Student: The target is the cation tolerance protein CutA from Thalassospira: MVMAYVTVPDMDCARKIARSALGARLAACANILPSMTSVYEWNGEVEEASETVLLLKTEKQIFSKLQAHVLDIHPYDTPCVLEVPLGRINDGYAAWLHQQVS

The starting antibody Fv is: VH: EVQLVQSGAEVKKPGASVKVSCKASGYNFLLYRMHWVRQAPGQGLEWIGYIAPSYGRATYARKFQGRVTMTADTSTSTVYMELSSLRSEDTAVYYCARNGGPRSFYFKYWGQGTLVTVSS VL: DVQVTQSPSSLSASVGDRVTITCRSSQSVFVSNGKYAVSWYLHKPGKAPQLLIYEASTRASGVPDRFSGSGSGTDFTLTISSLQPEDFATYYCQQYDLTIITFGQGTKVEIK

All structures and effects here come from a prediction model, with no binding measured.

With each chain numbered sequentially, how well does the antibody bind after heavy-chain R33→Q and R103→I?

Tutor: Probably far less well, and it cannot be placed reliably on the target. Heavy-chain R33 normally hydrogen-bonds to the target backbone at L71, H74, P75 and Y76, while heavy-chain R103 rests against target Y76. Either loss could be responsible.

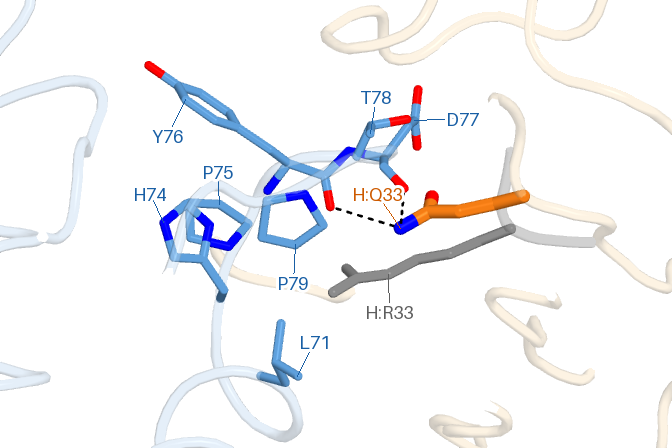
Heavy-chain R33→Q near target L71 and H74 to P79, with the old side chain gray, the new one orange and target residues blue. Throughout, dashed lines are the polar contacts of just the one model drawn; only those that persist from model to model count as bonds in the text.

Student: Is heavy-chain P102→R predicted to improve on the working design?

Tutor: No, it is a step backward. The arginine keeps proline's contacts with target W42 and D77, reaches Y40 and Y76, and forms a salt bridge with E51. However, heavy-chain F105 loses target Y76, and light-chain N33 loses target A49 and S50, which may outweigh the gains.

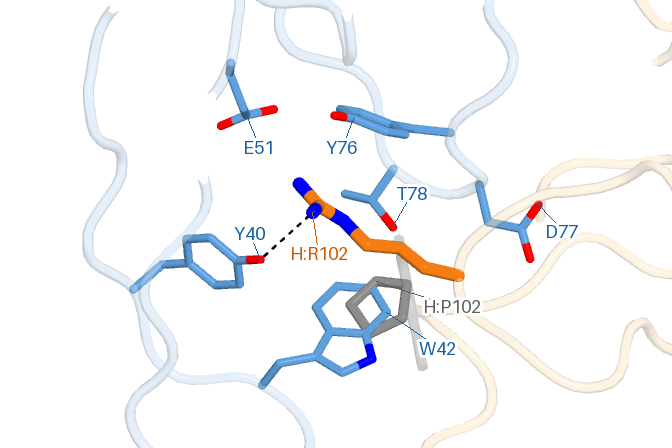
Heavy-chain P102→R with target Y40, W42, E51, Y76 and D77.

Student: Would you expect heavy-chain Y32→I and R33→M to destabilise the complex?

Tutor: Yes, probably severely, with no dependable binding mode left. The variant removes the aromatic ring against target W42 and the arginine that bonds to the target backbone. Methionine cannot donate those hydrogen bonds, a plausible cause, though neither mutation is tested alone.

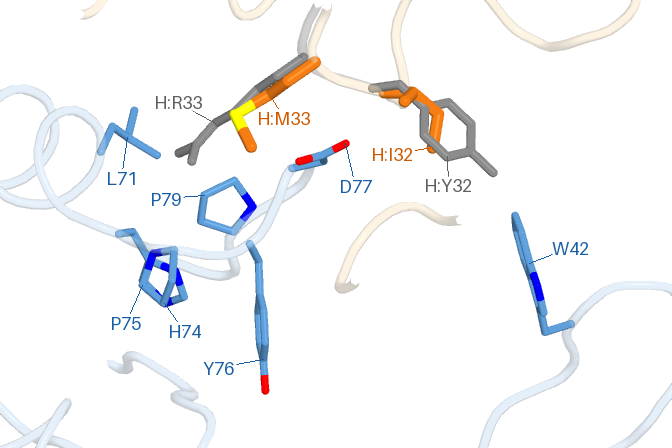
Heavy-chain Y32→I and R33→M laid onto the earlier design's pose, with target W42, L71 and H74 to D77.

Student: Does light-chain V31→I damage the interface?

Tutor: No, it likely benefits binding, and it enters the working design. Valine only grazes target P9 and D10, whereas isoleucine makes a backbone hydrogen bond to D10. Heavy-chain F105 also gains target P9, while light-chain F30 loses target P75. The larger side chain may be shifting how the loop sits.

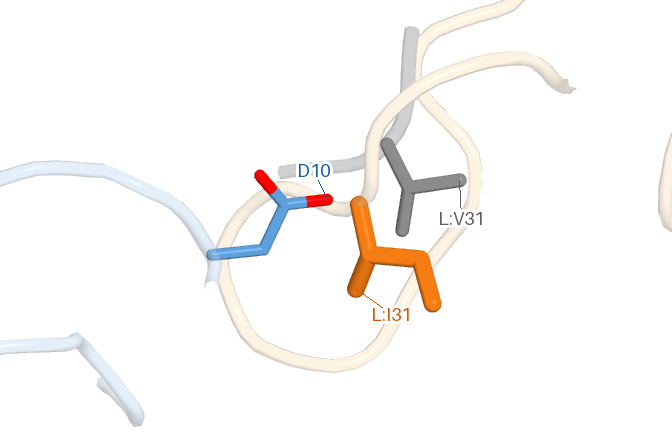
Light-chain V31→I beside target D10.

Student: How well does the antibody bind after light-chain N33→G and L98→D?

Tutor: Probably much less well. Glycine gives up asparagine's contact with target A49. Aspartate forms a salt bridge with target K16 but loses leucine's contact with C13. A charge may suit this partly nonpolar patch poorly, and glycine may loosen its loop.

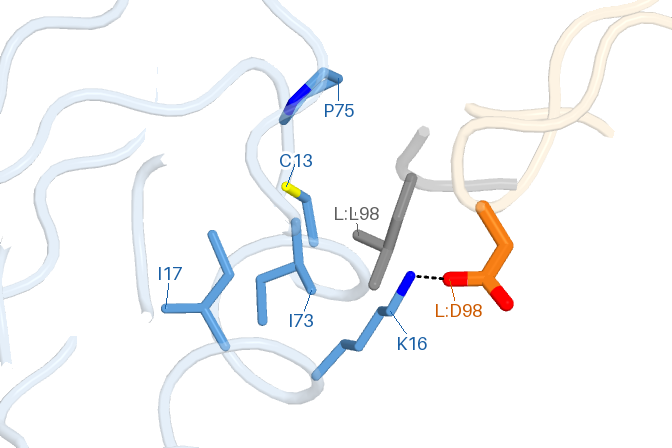
Light-chain L98→D with target C13, K16 and I17.

Student: Is heavy-chain R103→H predicted to be an improvement?

Tutor: No, it is roughly equal, so the working design stays. There, the arginine lies against target Y40 and Y76 and pairs with E51. Histidine keeps only the Y76 contact, which suggests that this salt bridge adds little.

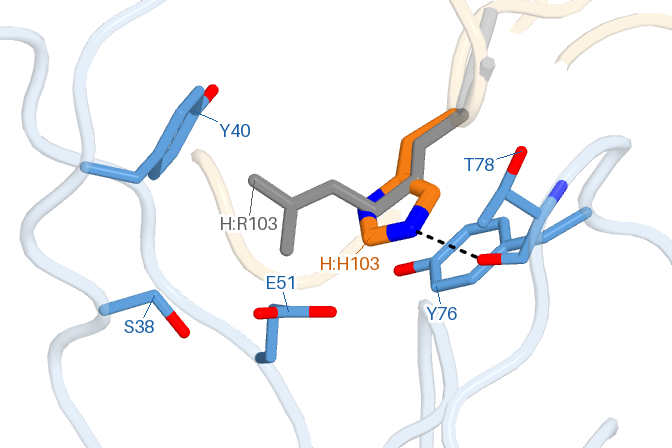
Heavy-chain R103→H with target Y40, E51 and Y76.

Student: Would heavy-chain Y55→R with light-chain L98→M destabilise the complex?

Tutor: No, the complex is likely stabilised, and both are carried forward. The arginine stays against target L71, trading tyrosine's hydrogen bond to that backbone for a salt bridge with D72. Methionine keeps target C13 and K16 and extends to I17. Charge pairing, fuller nonpolar packing or both could explain the gain.

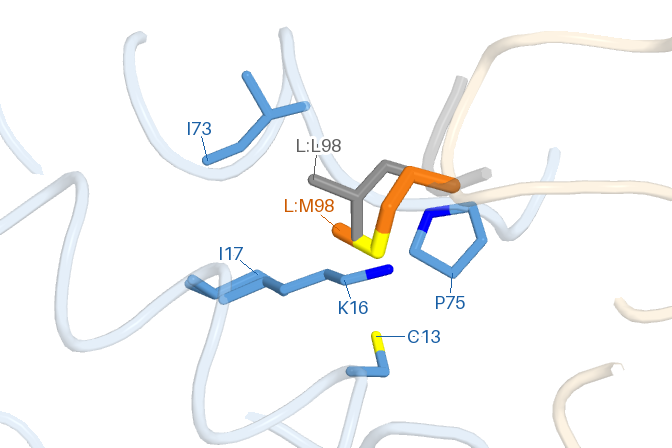
Light-chain L98→M with target C13, K16 and I17.

Student: Do heavy-chain N99→D and P102→A damage the interface?

Tutor: Yes, binding likely suffers greatly, and no trustworthy arrangement emerges. The asparagine normally hydrogen-bonds to target D77, so aspartate could set like charges side by side. The proline touches target W42 and makes backbone bonds with D77 and T78, and alanine may hold that shape less firmly.

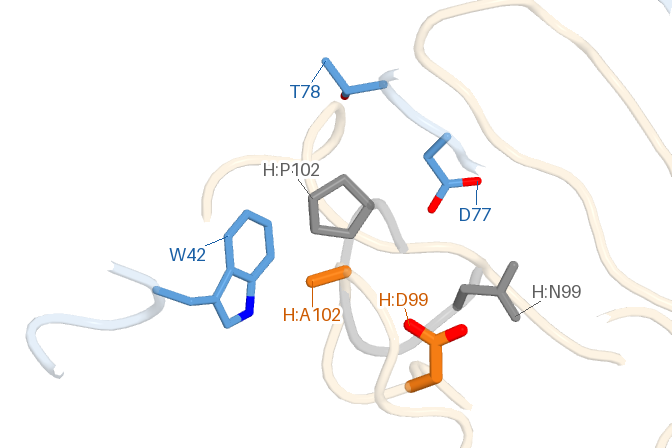
Heavy-chain N99→D and P102→A with target W42, D77 and T78.

Student: How does binding fare with heavy-chain N99→R and P102→R?

Tutor: It is probably better, and both join the working design. Heavy-chain R99 replaces the hydrogen bond to target D77 with a salt bridge and also bonds to the P75 backbone. Heavy-chain R102 gives up proline's backbone bonds but keeps target W42 and engages Y40 and E51. Elsewhere, heavy-chain Y32 gains hydrogen bonds to target W42 and N43, while light-chain I31 loses its bond to target D10.

Since P102→R alone is unfavorable in the starting design, heavy-chain R99 may supply the benefit or help accommodate it. The background has changed too, so this remains an inference.

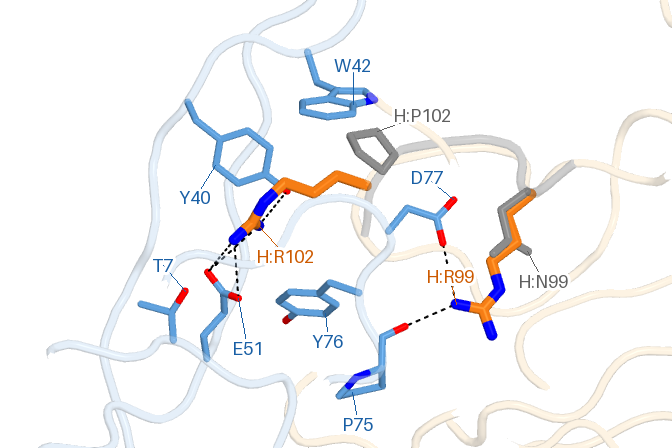
Heavy-chain N99→R and P102→R with target Y40, W42, E51, P75 and D77.

Student: Is heavy-chain R33→N with light-chain M98→F predicted to improve on that?

Tutor: No, it is a setback. Asparagine bonds to target D77 but lacks arginine's bonds to the H74 to Y76 backbone, perhaps because it is too short. Phenylalanine retains target C13 and K16 but misses I17.

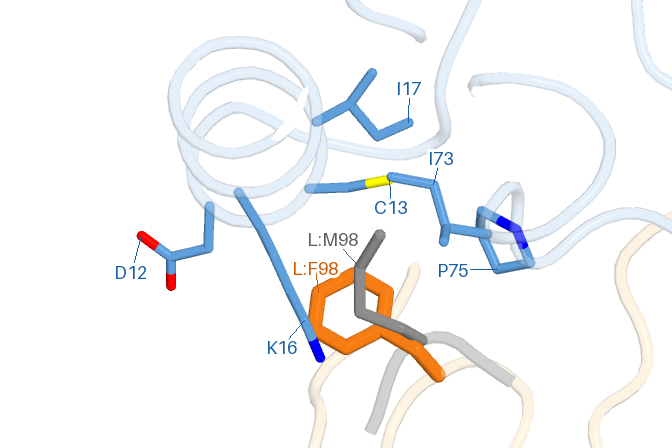
Light-chain M98→F with target C13, K16 and I17.

Student: Would you expect heavy-chain R55→N and R103→P to destabilise the complex?

Tutor: Yes, it is likely destabilised. Asparagine loses the salt bridge with target D72 and hardly reaches L71. Proline still touches target Y76, but without arginine's hydrogen bond to it or the contacts with A49 and E51. Removing positive charge near these acidic residues may be the cost.

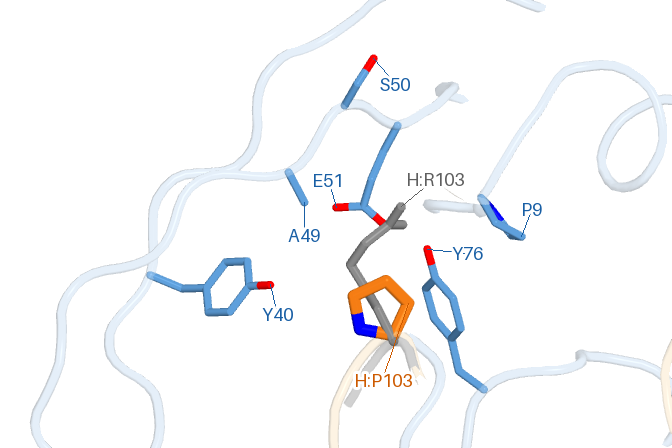
Heavy-chain R103→P with target Y40, A49, E51 and Y76.

Student: Do heavy-chain R57→Y and light-chain D97→W harm the interface?

Tutor: Yes, predicted binding falls sharply. The salt bridges to target D72 and K16, respectively, both give way to simple contact with an aromatic ring. Heavy-chain R102 also loses target Y40. Bulk seems a poor substitute for complementary charge here.

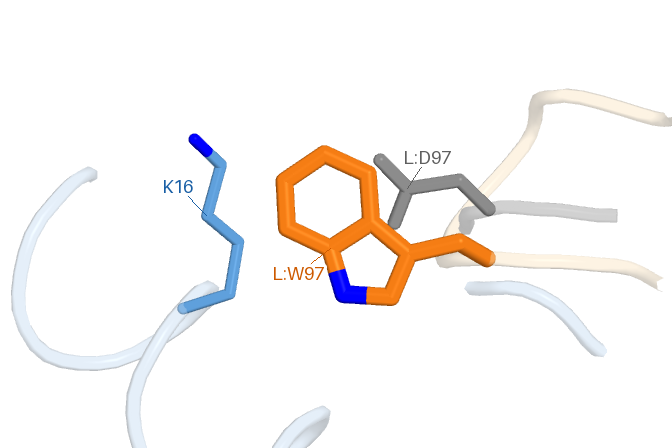
Light-chain D97→W beside target K16.

Student: After heavy-chain R55→N and light-chain T99→I, how well does the antibody bind?

Tutor: Probably less well. Asparagine again forfeits the salt bridge with target D72, and isoleucine fails to maintain threonine's contact with target I73. Light-chain D97 also loses its pairing with target K16. Both variants carrying R55→N fall behind, which points toward that mutation without isolating it.

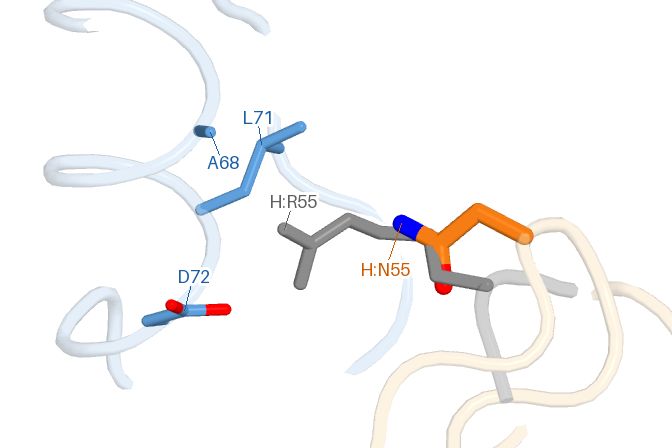
Heavy-chain R55→N with target A68, L71 and D72.

Student: Is light-chain S32→Y predicted to beat the working design?

Tutor: No, it loses ground. Tyrosine settles against target P9, which serine only brushes. Despite some new bonds elsewhere, heavy-chain F105 loses target P9, heavy-chain R33 loses its bond to target P75, and light-chain D97 loses its salt bridge with target K16. Making room for the ring may disturb more useful contacts.

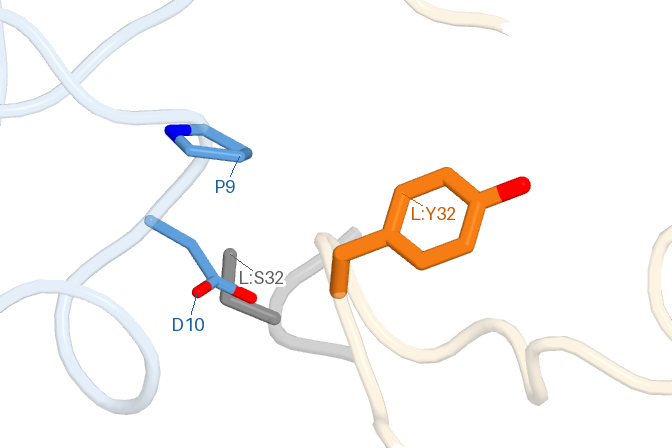
Light-chain S32→Y with target P9 and D10, the old binder laid onto the new pose.

Student: Would heavy-chain L31→R and G101→D destabilise the complex?

Tutor: Yes, it is likely less stable. Arginine keeps leucine's contacts with target W42 and T78, and aspartate meets W42 more fully than glycine does. Those local contacts do not explain the decline. It may reflect the hydrogen bonds lost between heavy-chain Y32 and target N43, and between heavy-chain R33 and target D77.

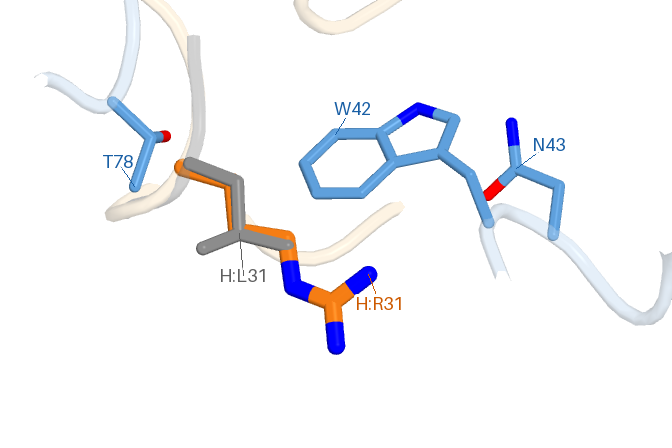
Heavy-chain L31→R with target W42, N43 and T78.

Student: Which design is best overall?

Tutor: The one carrying heavy-chain Y55→R, N99→R and P102→R with light-chain V31→I and L98→M. It is predicted to bind far better than the start, with a confidently modelled interface.

Its sequence is: VH: EVQLVQSGAEVKKPGASVKVSCKASGYNFLLYRMHWVRQAPGQGLEWIGYIAPSRGRATYARKFQGRVTMTADTSTSTVYMELSSLRSEDTAVYYCARRGGRRSFYFKYWGQGTLVTVSS VL: DVQVTQSPSSLSASVGDRVTITCRSSQSVFISNGKYAVSWYLHKPGKAPQLLIYEASTRASGVPDRFSGSGSGTDFTLTISSLQPEDFATYYCQQYDMTIITFGQGTKVEIK

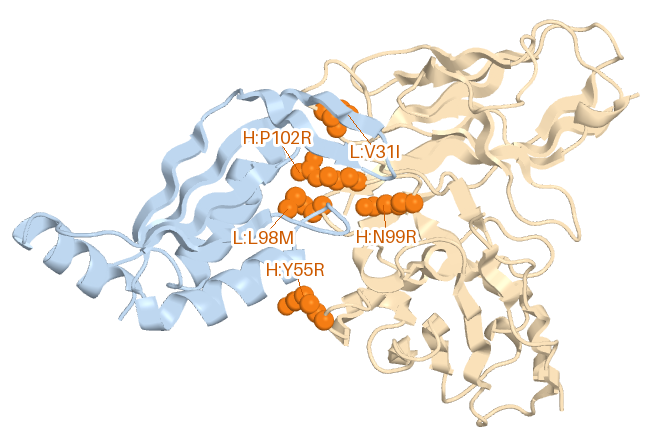
The whole final complex, with the target pale blue, the binder pale orange and side chains that differ from the start as orange spheres.

Student: What does this target want from a binder?

Tutor: The predictions favor long, positively charged hydrogen-bond donors facing its exposed backbone and acidic residues. Heavy-chain R33 and R99 hold the target's H74 to D77 loop, and heavy-chain R55 and R57 pair with target D72. Heavy-chain R102 and R103 meet target E51, although the former is favored only alongside R99, and histidine is tolerated in place of the latter in an earlier design.

Around these, they favor nonpolar or aromatic contact: heavy-chain L31 and Y32 against target W42, heavy-chain F105 against target P9, P75 and Y76, and flexible light-chain M98 against target C13, K16 and I17. In the light chain, they also favor isoleucine at 31, an acidic D97 for target K16 and a small T99 beside target I73.

They argue against replacing heavy-chain R33, placing acid at heavy-chain 99 or light-chain 98, swapping salt bridges for aromatic rings, and adding bulk at light-chain 32. Only the last of these warnings rests on a single mutation, so the others are less certain.